# Substitutions in a minibinder against a nucleoside-diphosphate-sugar epimerase

Target, nucleoside-diphosphate-sugar epimerase: MEPDQAQPVTIWAVSDGRAGIENQVLGLAEAVARLIPATITVKRIRYDAAFDRWPTALKLWPDRMLSPDSDRVEAPYPDIWLAAGRATLPFSLRMKKRSDGKTLVIQLQDPKSNLSAFDLVIAPEHDEVHGKNVLSLLGSTNRITAEKLAAEALAWRGRLSELRHPRIAVLIGGKSKTHDLTPERARAMAADIRQSVGSGSLLLTLSRRTPDDARSVFHEILGDLPGLIHNGHGENPYFAFLDAADHILVTEDSVNMAAEAAVTGKPVYRLAMDRLRGEGKFARFHDALERRGIVRPFNGRLDTWTYAALNETARAAAKVVEVFSAKRQGKSSLSSPPHDNGEVASK

Starting binder: MDYPYDLNIDGDLSYIRSDDGYPVDWEQRGDYYVADMTVYQNDGEDDDDGRYEYTFFIREEKTPDAIIFYFLIHRRDEDGNEEWMYFRFRFD

Structure prediction before any mutation:
Amino acid sequence: MEPDQAQPVTIWAVSDGRAGIENQVLGLAEAVARLIPATITVKRIRYDAAFDRWPTALKLWPDRMLSPDSDRVEAPYPDIWLAAGRATLPFSLRMKKRSDGKTLVIQLQDPKSNLSAFDLVIAPEHDEVHGKNVLSLLGSTNRITAEKLAAEALAWRGRLSELRHPRIAVLIGGKSKTHDLTPERARAMAADIRQSVGSGSLLLTLSRRTPDDARSVFHEILGDLPGLIHNGHGENPYFAFLDAADHILVTEDSVNMAAEAAVTGKPVYRLAMDRLRGEGKFARFHDALERRGIVRPFNGRLDTWTYAALNETARAAAKVVEVFSAKRQGKSSLSSPPHDNGEVASK
Amino acid sequence: MDYPYDLNIDGDLSYIRSDDGYPVDWEQRGDYYVADMTVYQNDGEDDDDGRYEYTFFIREEKTPDAIIFYFLIHRRDEDGNEEWMYFRFRFD
């Protein structure tokens, strides 16, 4: 346990501002701030459109390549640089030198570059990044906590509290480069869902990526069941559904929804989709969840089981604090191998 | 342009690595440095990684008042789509 510091640790949470990526850096930064006194500054990096298609390796003068509306990367630098996404890499790769070694440089996701430029790389296991300074996670970091779910669900309590059990949350994704949801697939899926709900309640969300013909099938087959179908318009009850559910069903096109569902500790089922090219890393992710006893393939029947709730954001935050504390103590012998490299946390 | 890099080609180009992590070998052809490389990058809005083949042609021109870099860049994606990009940077 480190003694109390006179000043909070400064953290820059750096991304291009897209919600999915920014939530990864913020989720981790917030988890670190729960472990040590810290202040978080959000930095959003945007390049001029002329440079948007340049590879990271050729962004040789990144400060001059920024759009006018981008945040700047200028001294004084933070105690912790926590970045994710391609837009951050030209600065992440330079941050140790810019800060004269004072900033701890942490990169989320596979940087596709020299790992020695970073003090710690935190990447999804399914991306198969390996190295002495790599921590592998099952999925990605996120902002989900039990407290956040309960707070976000408060507005929905009056509508959901009287629903009969079992309450089945169904989180439907949609078409992407790697998966599709054909009406034939949606019909088979909806029939199995209806069977599993039985006399209970349905809590179903559709996403903006859900094809219109699949949406029609879900409404046709499931629309008369007790509960709620959210069609993607208006206030999104996603967190309220996670909070209220007894069982959670998630389409296999989304790592994020499955990982977030697994944080709840509730039974999670994987809904099969039509697979396209490049889906293999999604399969690796789901296989890893199944090996951990978290996720089961859905077959129209519900069971109940327990597992250690997914805690990857907290595990990553603990590693950040460990590495940061060692740096502050002046330990040049951080050459000790990272013991969490490639290892998935157990309870 | 202020530092972050040595503006000569050797200093700035040392960060460029092939897909296997080895430094890119630049071949000098007259006034140009030329290299081929495979680059993996996530350019989309989803989790797909992109695989791109690049050829870089870089020339430096030094005058008493400035250093000028000329970039000619050829890029090919996995579907065979190609483009050429031209840039000129002036550093006073």

All structures and binding outcomes here are predictions, unsupported by any affinity measurement.

## Y54→R and F87→D

Q: On the binder's strands, Y54 rests against target P55, and F87 against target A50, F51 and W54. What happens when both become charged?

A: The pair is predicted to diminish binding, so the start remains the working design. No reliable placement of the binder emerges. Charges probably suit this nonpolar patch poorly, though neither substitution can be blamed alone.

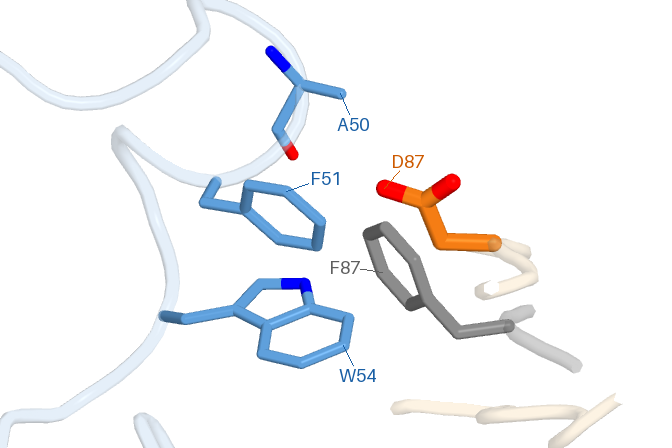
F87→D beside target A50, F51 and W54, with the old side chain gray, the new one orange and target residues blue. These views use one predicted model apiece and draw its polar contacts as dashes; the text goes by what most predictions agree on, which may be fewer bonds.

## P4→D and Y5→F

Q: Binder loop residue P4 grazes target L60, D63 and R98, while Y5 lies against target L60 and R94. Does adding an acid and removing a hydroxyl matter?

A: Predicted binding is about the same, and neither substitution is kept. D4 has no stable contact and F5 only brushes target R64, suggesting that the original contacts contribute little.

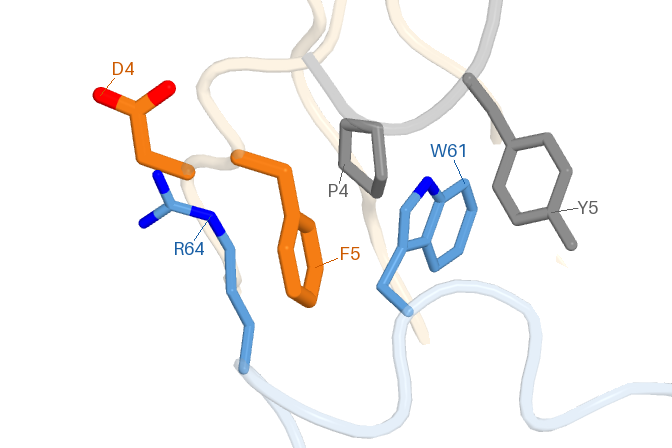
P4→D and Y5→F near target W61 and R64, with the old binder overlaid on the new pose.

## Y3→F and Y5→F

Q: In the same binder loop, Y3 has no lasting contact, and Y5 meets target L60 and R94. What if both lose their hydroxyls?

A: The modelled interface holds level, and the working design stays. Neither phenylalanine settles against the target. The binder shifts and its D49 loses a salt bridge to target K112, at no evident cost.

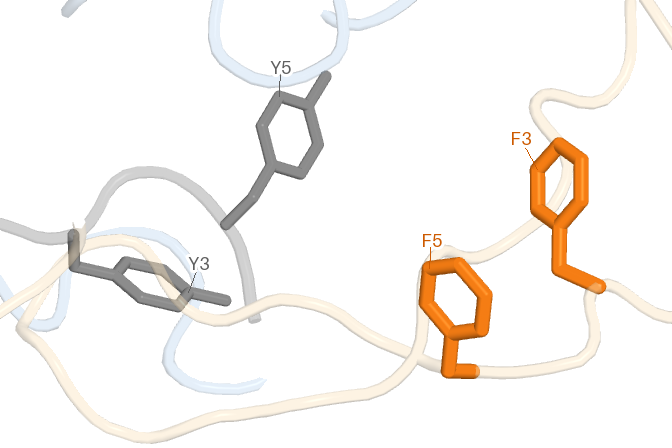
Y3→F and Y5→F, with the old binder overlaid on the new pose.

## Y3→W and Y40→K

Q: Binder Y3 lacks a steady partner, whereas Y40, on strand 2, leans on target K112. How do a larger ring and a positive charge fare?

A: This is a comparable predicted binder and is not adopted. W3 stays unengaged, and K40 still touches target K112 despite their like charges. The binder moves, bringing its E45 against target I21 and its D79 into a salt bridge with target R277, without net benefit.

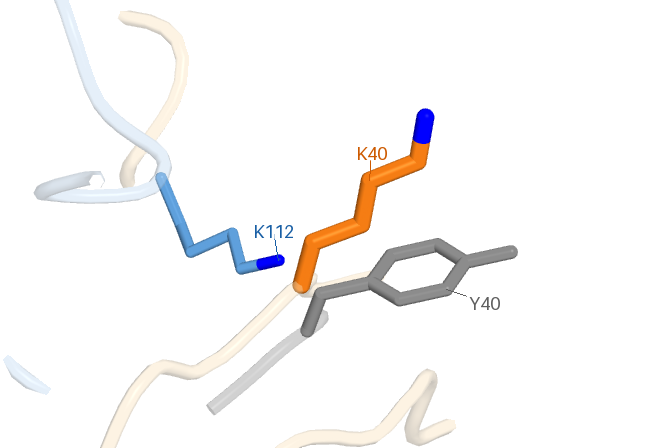
Y40→K beside target K112.

## V39→I and N42→R

Q: Binder V39, on strand 2, contacts target P55, and loop residue N42 skims target R86. What comes of enlarging both?

A: Predicted binding hardly changes, so both are left behind. In an altered pose, I39 retains target P55. R42 pairs with target D127 but also approaches target K281, so attraction and repulsion may cancel.

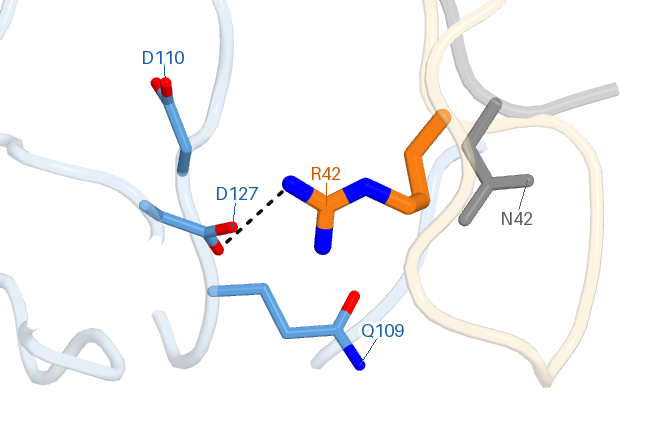
N42→R with target Q109, D110 and D127.

## E83→K and F91→I

Q: On binder strand 5, E83 forms a salt bridge with target R53, and F91 sits against target W61. What follows from reversing the charge and replacing the ring?

A: The design is predicted to bind more weakly and is set aside. It yields no dependable pose. Repulsion between K83 and target R53 is a plausible cause, although this design cannot separate the substitutions.

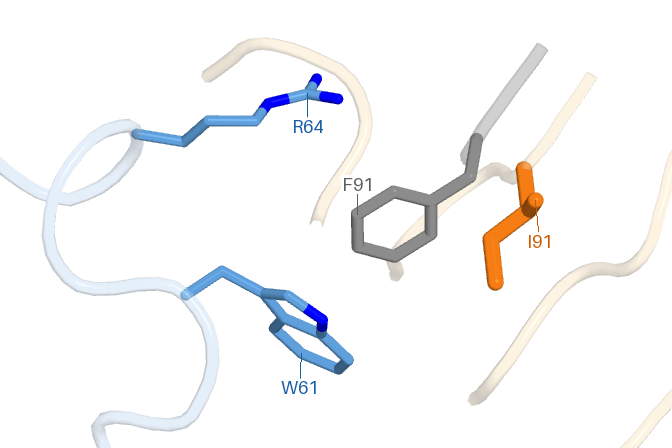
F91→I near target W61 and R64, with the variant overlaid on the earlier pose.

## F69→L and F91→I

Q: Binder F69, on strand 4, and F91 both touch target W61. Can aliphatic side chains stand in?

A: The modelled interface is about as good, and the working design is unchanged. L69 keeps the contact and I91 loses it, while a shift brings binder M37 against target P55 and L58, perhaps compensating. This tolerance of F91→I points toward E83→K as the previous design's problem, without proving it.

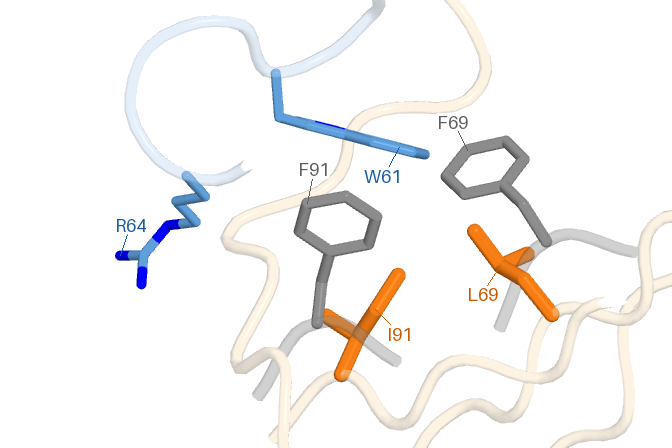
F69→L and F91→I near target W61 and R64.

## R17→S and Y54→F

Q: Binder R17, in helix 1, makes no consistent contact, and Y54 covers target P55. What does trimming them do?

A: It leaves predicted binding much as it was, and neither substitution goes forward. F54 still covers target P55 as the pose moves, so the ring seems to matter more than its hydroxyl.

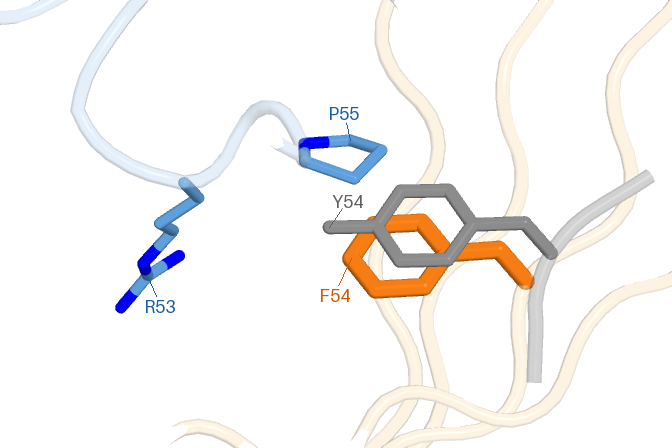
Y54→F beside target R53 and P55.

## Y15→D and G44→Q

Q: Neither Y15 in the binder's helix nor G44 in a loop engages the target steadily. Do an acid and an amide change things?

A: The design is predicted to bind about equally well and is not retained. The binder repositions, but D15 finds no partner and Q44 merely grazes target R18, probably too lightly to count.

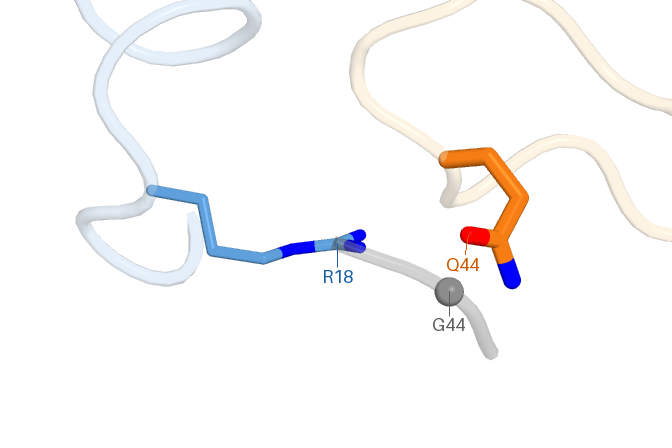
G44→Q near target R18, with the old binder overlaid on the new pose.

## D48→Y and F87→N

Q: Binder loop residue D48 touches target K177, and F87 lies on target A50, F51 and W54. What if the loop gains a ring while the strand loses one?

A: The pair is predicted to boost binding greatly, and this becomes the working design. Y48 spreads across target K177, T178, R277 and G278, while N87 retains target F51 and W54.

The pose shifts. Binder I16 reaches target L58, binder D47 hydrogen-bonds to target H126, and binder D49 gains a salt bridge to target K281, although binder Y40 leaves target K112. Tyrosine's broad face plausibly suits the long lysine and arginine side chains, and neutral asparagine may sit beside aromatic rings more easily than aspartate. Neither substitution is tested alone.

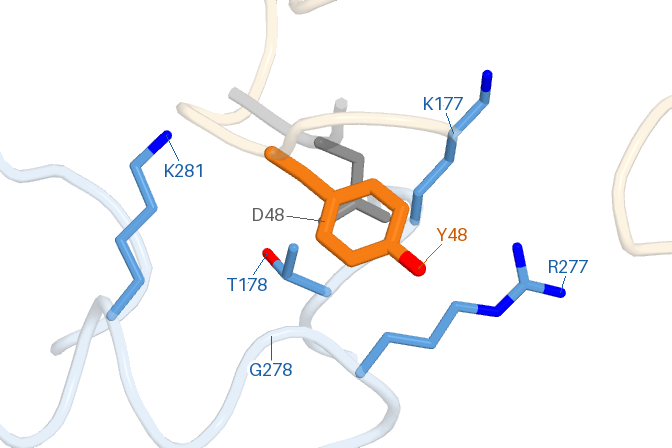
D48→Y among target K177, T178, R277, G278 and K281.

## D20→A and F56→A

Q: Binder loop residue D20 has no stable contact, while F56, on strand 3, presses on target P55 and L58. How does alanine fare at both?

A: The modelled interface improves, and both substitutions join the working design. A20 remains unengaged and A56 only brushes target L58. Binder W26 and M37 now meet that leucine as binder I16 leaves it, and binder D46 loses a hydrogen bond to the target K177 backbone. Removing the ring may let neighbours settle, but the contacts do not clearly explain the gain.

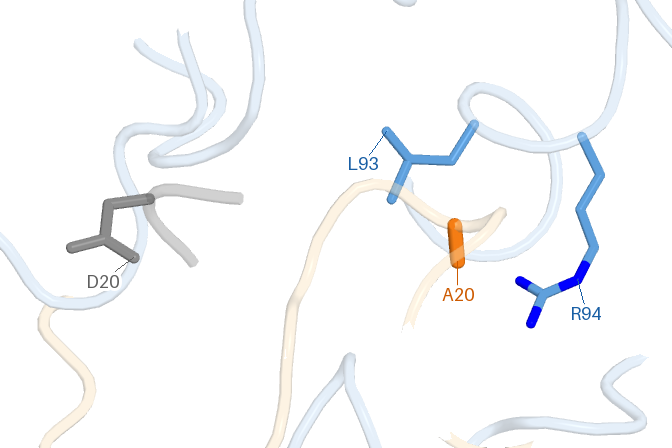
D20→A near target L93 and R94, with the old binder overlaid on the new pose.

## P4→D and Y5→F, revisited

Q: In the present working design, binder P4 and Y5 have no persistent contacts. Does this pair behave differently here?

A: Predicted binding is again little changed, and the pair is dropped. D4 reaches target R94 and F5 meets target L60, but binder D47 and Y48 lose packing against target H126 and G278, respectively. Gains and losses may balance.

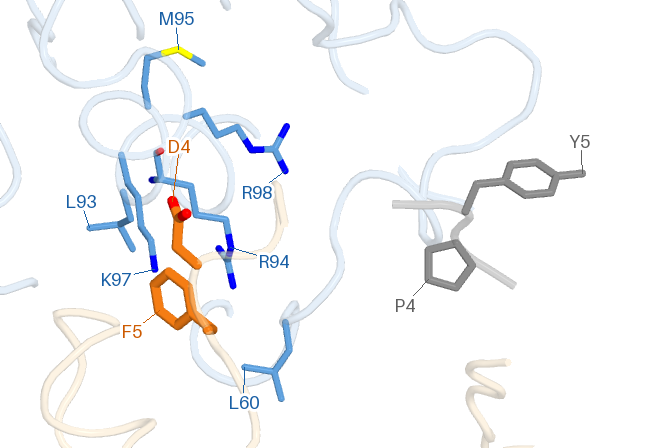
P4→D and Y5→F near target L60, R94, K97 and R98, with the old binder overlaid on the new pose.

## D12→V and Y15→R

Q: In the binder's helix, D12 has no regular partner and Y15 lightly touches target W61. What do valine and arginine bring?

A: The result is a better predicted binder and becomes the working design. V12 nestles against target L60 and W61. R15 lies along target L60 and hydrogen-bonds to the target L93 backbone, despite nearby target R94. Binder Y3, P4 and I16 also gain contacts, while binder W26 leaves target L58. Together, the substitutions probably fit the helix to this largely nonpolar surface.

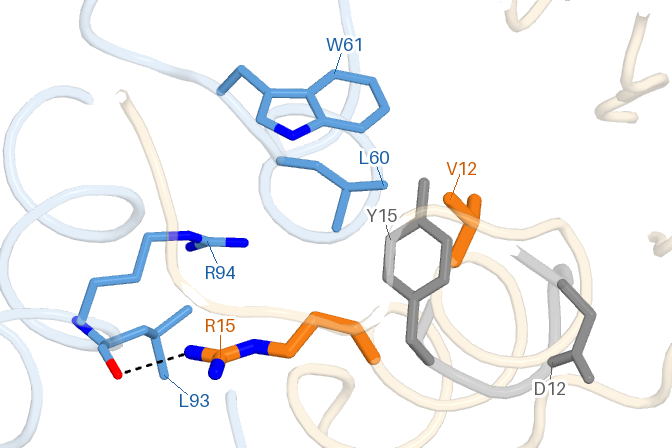
D12→V and Y15→R with target L60, W61, L93 and R94, with the old binder overlaid on the new pose.

## D2→A and D49→A

Q: In the binder's loops, D2 is unengaged, while D49 forms salt bridges with target K112 and K281 close to target D127. What does removing both acids do?

A: The modelled interface neither improves nor deteriorates appreciably, so the working design stands. A49 scarcely reaches the lysines, and binder Y40 returns to target K112. That contact, with less repulsion from target D127, may offset the lost bridges.

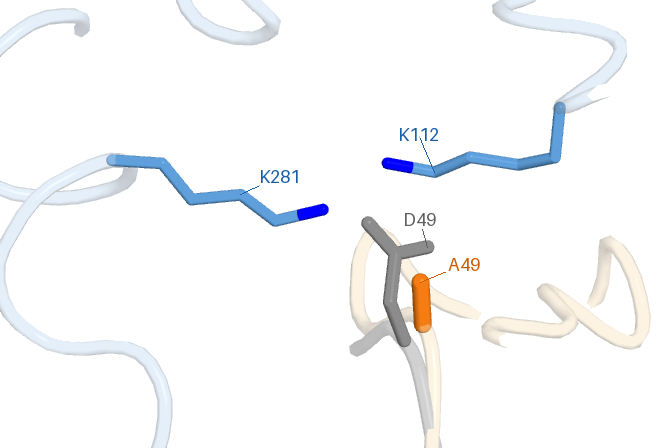
D49→A beside target K112 and K281.

## Y3→F and Q41→E

Q: Binder Y3 now rests on target W61 and P62, and Q41, on strand 2, on target R86. What results from removing a hydroxyl and adding an acid?

A: Predicted affinity stays similar, and neither substitution is kept. F3 disengages. E41 forms a salt bridge with target R86, but binder D43 loses its own, suggesting a simple exchange of partners. Binder S18 and D19 also lose backbone hydrogen bonds to target N114.

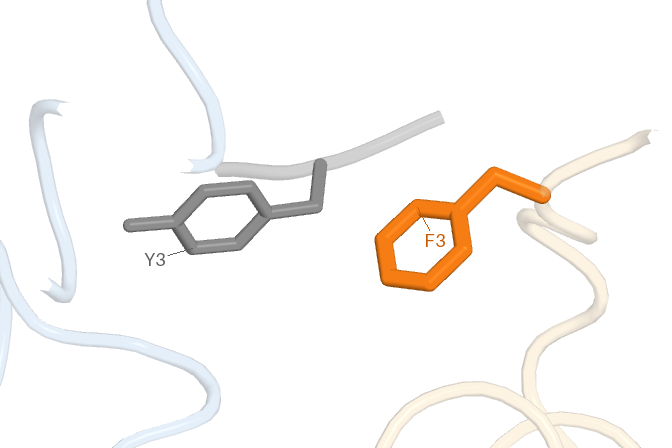
Y3→F, with the old binder overlaid on the new pose.

## What this target wants from a binder

The best design carries D12→V, Y15→R, D20→A, D48→Y, F56→A and F87→N. Its interface is confidently modelled, and it is predicted to bind far more tightly than the start.

Final binder: MDYPYDLNIDGVLSRIRSDAGYPVDWEQRGDYYVADMTVYQNDGEDDYDGRYEYTAFIREEKTPDAIIFYFLIHRRDEDGNEEWMYNRFRFD

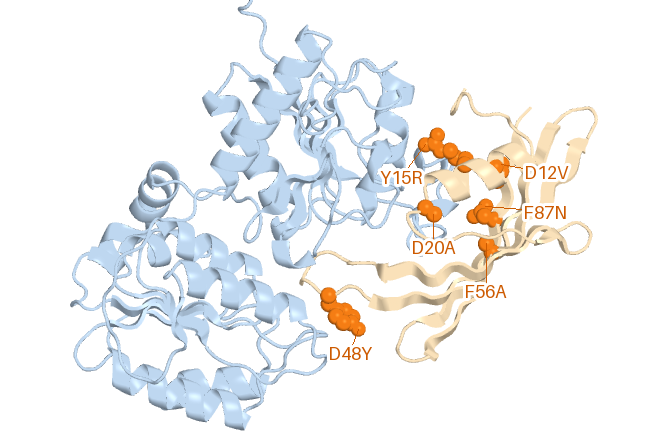
The final complex, with the target pale blue, the binder pale orange and side chains that differ from the start as orange spheres.

The predictions favor nonpolar cover for target F51, W54, P55, L58, L60 and W61. The binder's strands supply it through M37, Y54, F69, F71, I73, F89 and F91, and its helix through V12, I16 and the long side chain of R15. Bulk is not needed everywhere, since alanine serves at binder position 56 and asparagine at 87.

They also favor an aromatic residue at binder position 48, facing target K177, T178 and R277, and retaining an acid at 83, opposite target R53. Because substitutions come in pairs, these individual preferences remain inferences.

Extra salt bridges alone bring no clear predicted gain. The changes to avoid are charging binder positions 54 and 87 together and, probably, placing a positive charge at 83.